Interviewer: How does a binder grip a surface crowded with acidic side chains, with histidines, prolines and tryptophans among them?

Designer: It has to make up for the water it strips from charged groups while fitting the nonpolar patches. That is the problem for this nanobody, whose target is a maleylpyruvate isomerase family protein from the Terrabacteria group. The structures and binding effects here are all computed, not measured.

Interviewer: The target sequence is: MSEQSSEIERNRAELKRMRAIVTRLDDEELSRPVNESWTVAGVLAHVAFWDGRALFLVEKLVRGEPLSPSDEEPEDVDWINDATRPLIHAIPPRRAADLALSLAEAVDERLASLKPELVRKTWPSDPTSPVNASRAEHRGEHLDEIEASLRN

The starting nanobody, our first baseline, is: QVQLVESGGGLVQAGGSLRLSCAASGSLYRIIAMGWYRQAPGKERELVAAITSRGTTHYADSVKGRFTISRDNAKNTVYLQMNSLKPEDTAVYYCNFVGYGSEIGRGERSRYWGKGTPVTVSS

Here is the predicted structure of the unmutated complex.
């Protein structure tokens, strides 16, 4: 099984898992805290934000546009997450969940359609690339947090 | 706060060797990639070598067979063994880590840079 095929399968599995969770939860559950800073819906929109950034970079790659210094991974992801948190939590909870699904679907489709030469320009095939083809890890970690918080 | 500290640079004659090291300190709970970049005067910074947490390596064509990247996970340290040095290897060498910061469960990664260590190869 190719490395590209394995990444596609893992992304799809976590997207399916995310869809099942979103379908199951009502608006009250989406509004529940995961931790002191984030609600369930907030975490889902946070996933949407980073999948959206990945999609933007993949689209640049597909169009043949050169990546710029601003496309590199930021030096301080934590302050970006903190700065976006009030805007993310202003999104109505169900809309936040829908955004998480739609952006994950869009980036997964683009990644799955990449030709081999472009796959070699994405992480993990290229360990220096800011174009992260492995979306499953980020989704999975946050879905684990959401499920743990709801078991109470 | 993550800080990267390079060492091992200096002046060396062509054909010689140097070993660069770079240690990370601070709240970096998971490193997924480490690497070395270099920048010669008037040129853009370029990748020299990278290594992933799974051990996969990548080298620029100009250094293949001469340079070896390695890591010590216990010390959060990456090394670059530079053999058969040439004058065109003269540059400031920067280490680079990609990893997750202090917030467990965020999942998205950051890139950290060292201040650089100069390497001069004289003919």
């Amino acid at each position: 099984m190719s490395e590209q095929s394995s990444e596609i399968e893992r992304n799809r599995a976590e997207l399916k898992r995310m869809r099942a969770i979103v379908t199951r939860l009502d608006d009250e559950e989406l509004s529940r805290p995961v931790n002191e800073s984030w609600t369930v819906a907030g975490v889902l929109a946070h996933v949407a934000f980073w999948d959206g950034r990945a999609l933007f970079l993949v689209e640049k790659l597909v169009r043949g546009e050169p990546l710029s210094p601003s496309d590199e991974e930021p030096e301080d992801v934590d302050w970006i997450n903190d700065a976006t948190r009030p805007l993310i939590h202003a999104i109505p909870p169900r809309r936040a969940a829908d955004l998480a699904l739609s952006l994950a679907e869009a980036v997964d489709e683009r990644l799955a359609s990449l030709k081999p030469e472009l796959v070699r320009k994405t992480w993990p095939s290229d360990p220096t690339s800011p174009v992260n083809a492995s979306r499953a890890e980020h989704r999975g970690e946050h879905l684990d947090e959401i499920e743990a918080s709801l078991r109470n | 706060q993550v800080q990267l500290v390079e060492s091992g640079g200096g002046l060396v004659q062509a054909g010689g060797s140097l070993r660069l090291s770079c240690a990370a300190s601070g709240s970096l709970y998971r490193i997924i990639a480490m690497g070395w970049y270099r920048q010669a005067p008037g040129k853009e910074r370029e990748l020299v070598a990278a290594i992933t947490s799974r051990g996969t390596t990548h080298y620029a064509d100009s250094v293949k067979g001469r340079f070896t990247i390695s890591r010590d996970n216990a010390k959060n340290t990456v090394y670059l063994q530079m053999n058969s040095l040439k004058p065109e290897d003269t540059a400031v060498y920067y280490c680079n880590f990609v990893g997750y910061g202090s917030e467990i469960g965020r999942g998205e990664r950051s890139r950290y840079w060292g201040k650089g260590t100069p390497v001069t190869v004289s003919s």

Numbering is sequential along each chain. Would the binder bind better or worse after R109→L, in CDR3?

Designer: Worse, the prediction says. The binder's R109 forms a salt bridge with target E73, rests against W123 and N132, and hydrogen-bonds to the S129 backbone. Leucine can make neither polar link, though the variant's pose is too uncertain to show what survives.

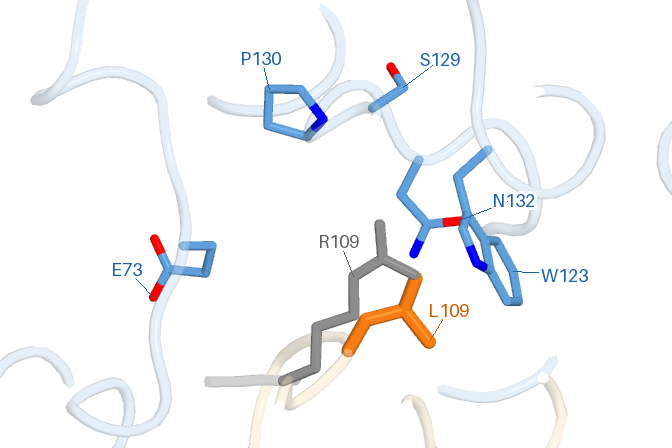
R109→L near target E73, W123 and S129, with the old side chain gray, the new one orange and target residues blue. Dashes in these pictures mark polar contacts in a single prediction; only those that persist from model to model count as bonds in the text.

Interviewer: Is G107→H, also in CDR3, harmful or helpful?

Designer: Harmful, in the model. Glycine only grazes target H138, E141 and H142. No reliable pose emerges with histidine, so I can only infer that its ring lacks room or the loop needs glycine's flexibility.

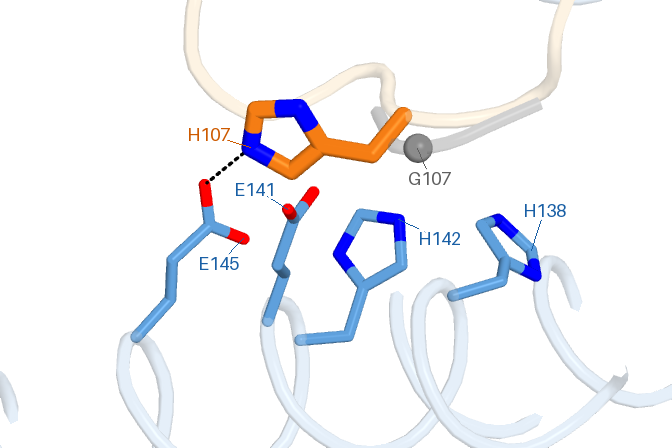
G107→H beside target H138, E141 and H142.

Interviewer: Would Y100→F make the binder better?

Designer: Probably not; predicted binding looks unchanged. Either ring lies against target E137 from this CDR3 position, suggesting the hydroxyl adds little. The baseline keeps tyrosine.

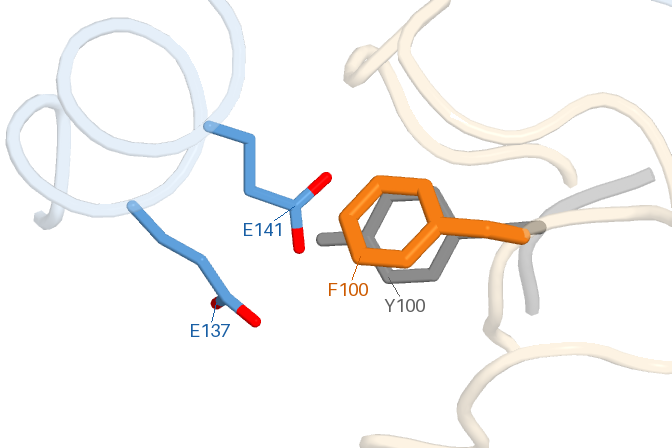
Y100→F beside target E137 and E141.

Interviewer: Judge the R106→F variant: does binding drop?

Designer: Yes, it is predicted to drop. This CDR3 arginine hydrogen-bonds through its backbone to target H46, H138 and H142. Phenylalanine has the same backbone but yields no dependable pose. Perhaps a neutral ring suits the acidic surroundings poorly.

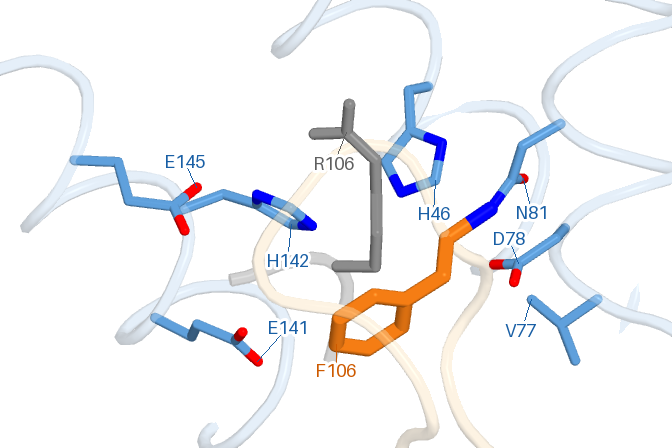
R106→F among target H46, D78, H142 and E145.

Interviewer: Categorise R109→N: affinity-enhancing, affinity-reducing or affinity-neutral.

Designer: Affinity-reducing, as computed, and again the pose is unresolved. Asparagine is polar, but short and uncharged. Together with leucine, it suggests that arginine's reach and charge matter between target E73 and W123.

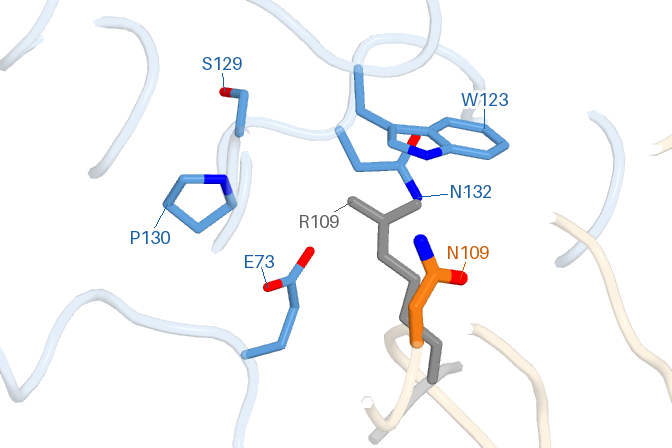
R109→N near target E73, W123 and N132.

Interviewer: Better or worse after G101→N?

Designer: Neither, predicted binding is similar. Where this CDR3 glycine hardly meets target D78, asparagine hydrogen-bonds to it. But binder R111 loses its bond to the target's T128 backbone, possibly cancelling the gain. Glycine stays.

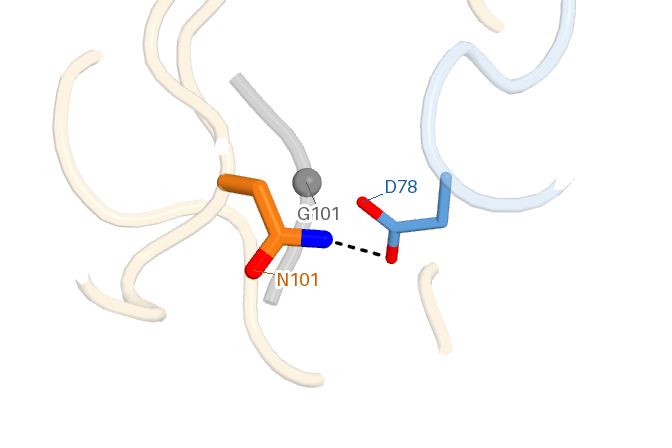
G101→N beside target D78.

Interviewer: Does S110→D harm or help?

Designer: It is expected to harm. The CDR3 serine hydrogen-bonds to the backbone of target V77. Aspartate would bring negative charge near E73, E75 and D76, so repulsion is plausible, but there is no trustworthy pose to confirm it.

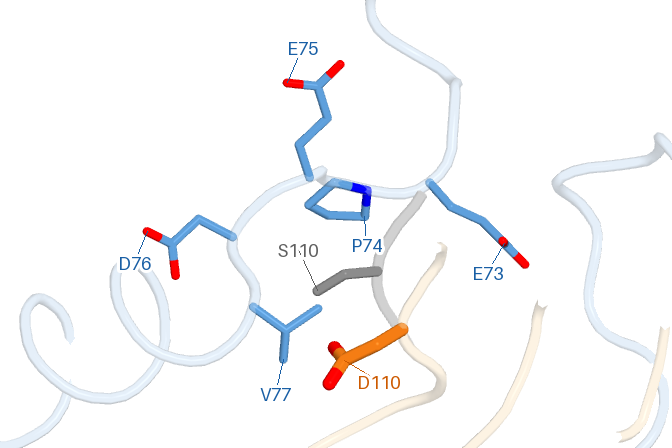
S110→D beside the target stretch from E73 to V77.

Interviewer: Would H58→K, in CDR2, improve the binder?

Designer: Probably, yes; predicted binding improves, and this becomes the baseline. Histidine just leans on target P127. Lysine keeps that contact, lies along D126 and forms a salt bridge with it, and hydrogen-bonds to T128. A long, positive side chain seems well matched to this loop. Elsewhere, binder R106 gains a backbone bond to target N81, while binder A50 leaves P127.

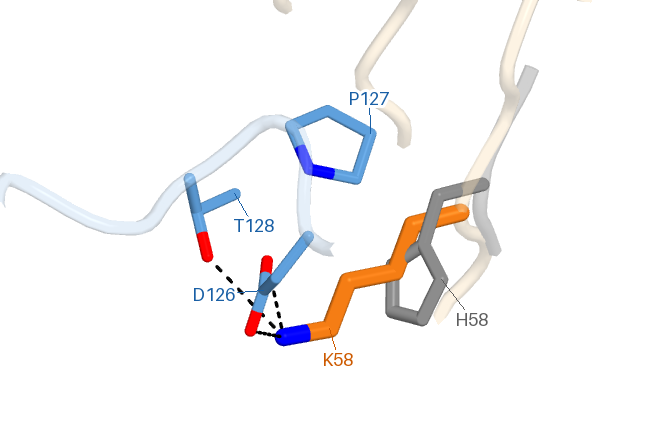
H58→K against target D126, P127 and T128.

Interviewer: Does binding drop with its neighbour changed, T57→W?

Designer: No, it holds steady in the prediction. Both residues merely brush target P127, so the large ring finds little to grip. Other contacts shuffle: binder T56 gains a bond to the target's P124 backbone, and K58 loses its bond to T128. The change isn't kept.

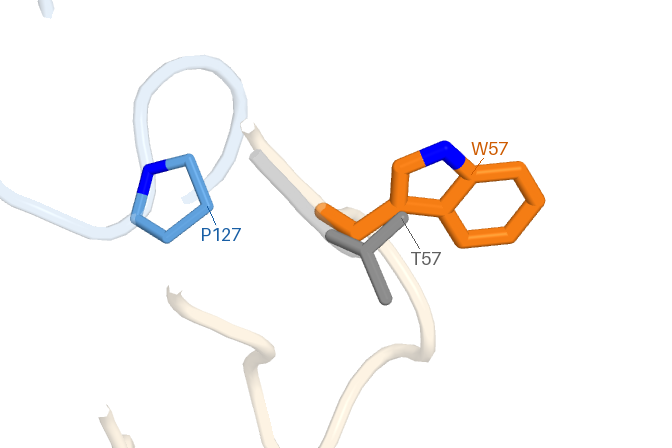
T57→W near target P127.

Interviewer: How would you categorise I104→R, in CDR3?

Designer: Affinity-enhancing, by prediction, so it joins K58 in the baseline. Isoleucine scarcely reaches target E141, whereas arginine lies against D78 and forms a salt bridge with D82. Binder S102 also gains a bond to D78, and S110 adds contacts with P74 and E75, though R111 loses a salt bridge to E72. Pairing positive charge with the acidic helix probably drives the gain.

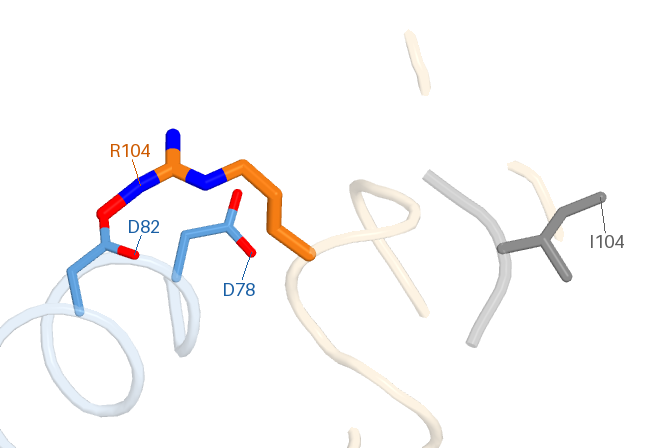
I104→R near target D78 and D82, with the old binder laid onto the new pose.

Interviewer: Would binding be better or worse after K58→I?

Designer: Worse, as modelled, so lysine stays. Isoleucine still sits against target P127 but gives up the D126 salt bridge and T128 hydrogen bond. Histidine lacked those too, which suggests that lysine's advantage is its charged tip.

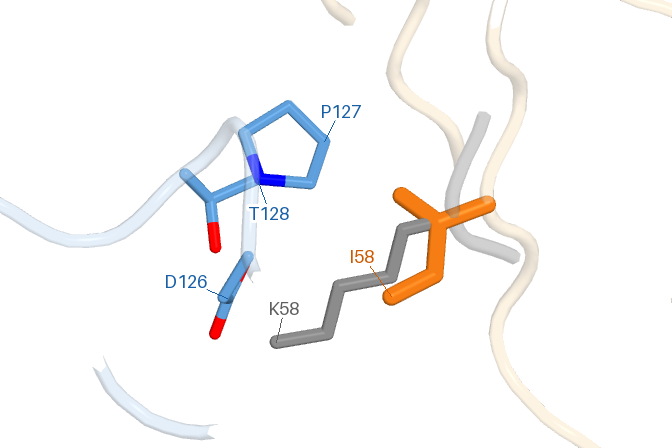
K58→I beside target D126, P127 and T128.

Interviewer: Is R111→G, in CDR3, harmful or helpful?

Designer: Neither, going by the prediction. Glycine loses arginine's contacts with target E72, E73 and T128, including the E73 salt bridge, and keeps only the backbone-to-backbone bond with P74. That bond may be what counts here; a modelled salt bridge need not contribute much. The baseline retains arginine.

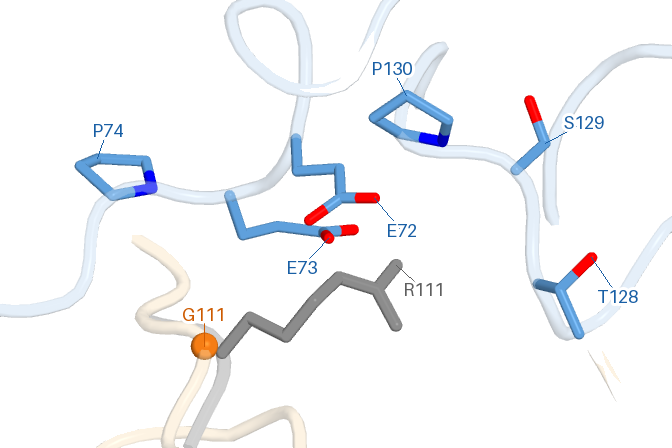
R111→G near target E72, E73, P74 and T128.

Interviewer: Would S110→H make the binder better?

Designer: Probably not; predicted binding looks far worse. Serine now hydrogen-bonds to the backbone of target P74, E75 and V77. Histidine loses those bonds and presses against D76 and V77, while binder R109 and R111 lose their bonds to target S129 and T128. With aspartate also faring worse, I infer that this spot needs a small, neutral hydrogen-bonding group.

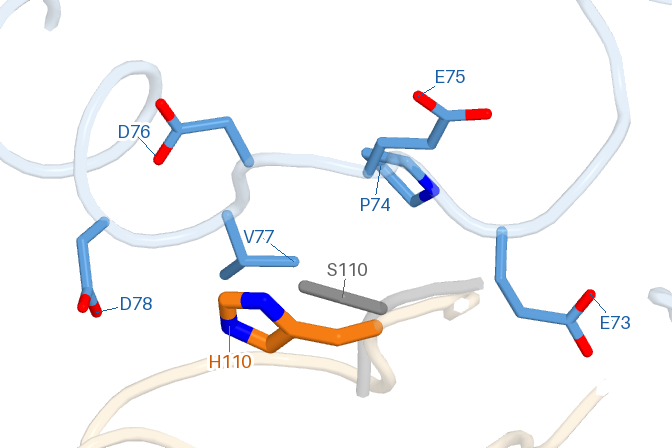
S110→H beside target P74, E75, D76 and V77.

Interviewer: Judge V98→N, at the start of CDR3: does binding drop?

Designer: Yes, the computed drop is large. Valine fits against target E73, which asparagine hardly contacts. Binder S110, R111 and Y112 also lose contacts, with target P74, T128 and E75 respectively. The branched, nonpolar valine may brace the loop for its neighbours.

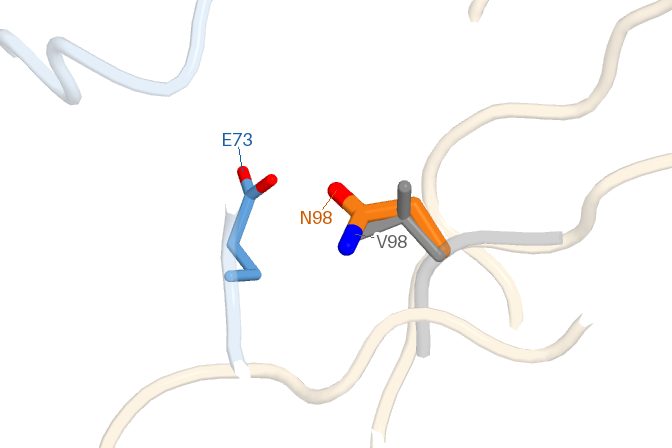
V98→N beside target E73.

Interviewer: Which category does A33→V, in CDR1, fall into?

Designer: Affinity-enhancing, in the model, and it enters the baseline. Both side chains only skim target W123 and P127, while binder K58 and R109 lose some packing against D126 and E73. The contacts don't explain the gain.

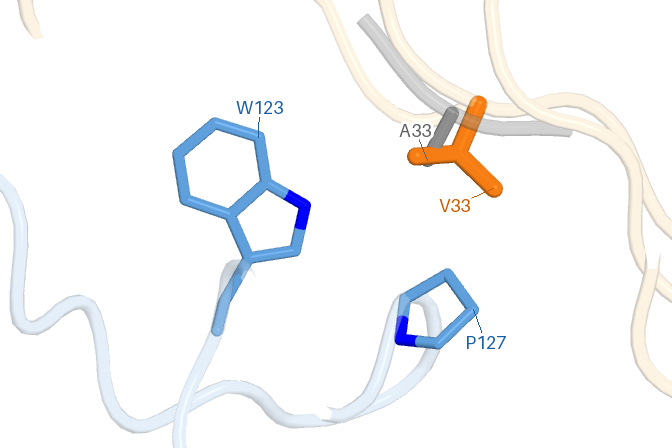
A33→V near target W123 and P127.

Interviewer: Better or worse after R30→V, also in CDR1?

Designer: Neither, binding is expected to be similar. Arginine forms salt bridges with target E137 and E141, and valine makes no lasting contact. Binder R104 picks up a salt bridge to E137, which may compensate. R30 stays.

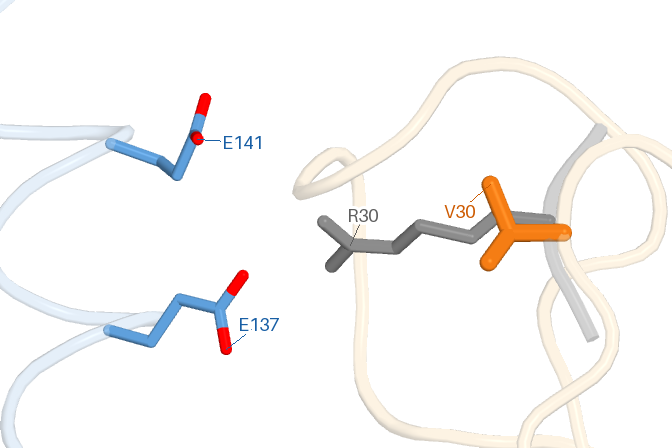
R30→V near target E137 and E141.

Interviewer: Which design comes out best overall?

Designer: The one carrying H58→K, I104→R and A33→V. It is predicted to bind far better than the start, with moderate confidence in the modelled interface. Its sequence is: QVQLVESGGGLVQAGGSLRLSCAASGSLYRIIVMGWYRQAPGKERELVAAITSRGTTKYADSVKGRFTISRDNAKNTVYLQMNSLKPEDTAVYYCNFVGYGSERGRGERSRYWGKGTPVTVSS

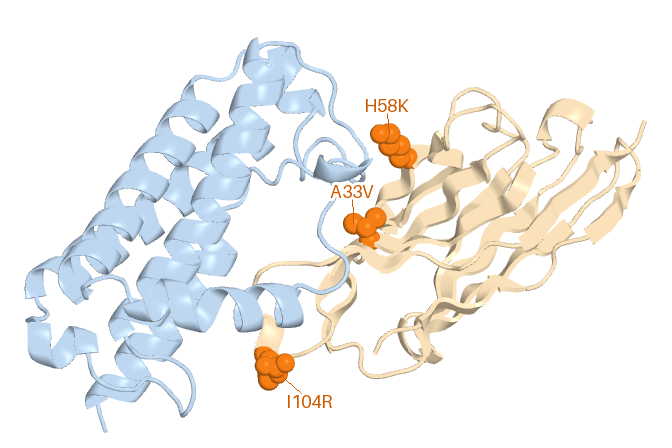
The final complex, with the target pale blue, the binder pale orange and side chains that differ from the start as orange spheres.

Interviewer: So what does this target want from a binder?

Designer: The predictions favor long, positive side chains at particular places: binder K58 at target D126, R104 at D78 and D82, and R109 between E73 and W123. They also favor keeping R106, which pairs with target E145 in the final model. Charge matters less at binder positions 30 and 111, where each arginine can be replaced singly with little predicted effect.

Around those anchors, they favor a compact CDR3 framework of G107, S110 bonding to the target's backbone, and nonpolar V98 against E73, plus valine at 33 in CDR1. They argue against uncharged replacements at 58, 106 or 109, bulk at 107 or 110, an acid at 110, and a polar amide at 98.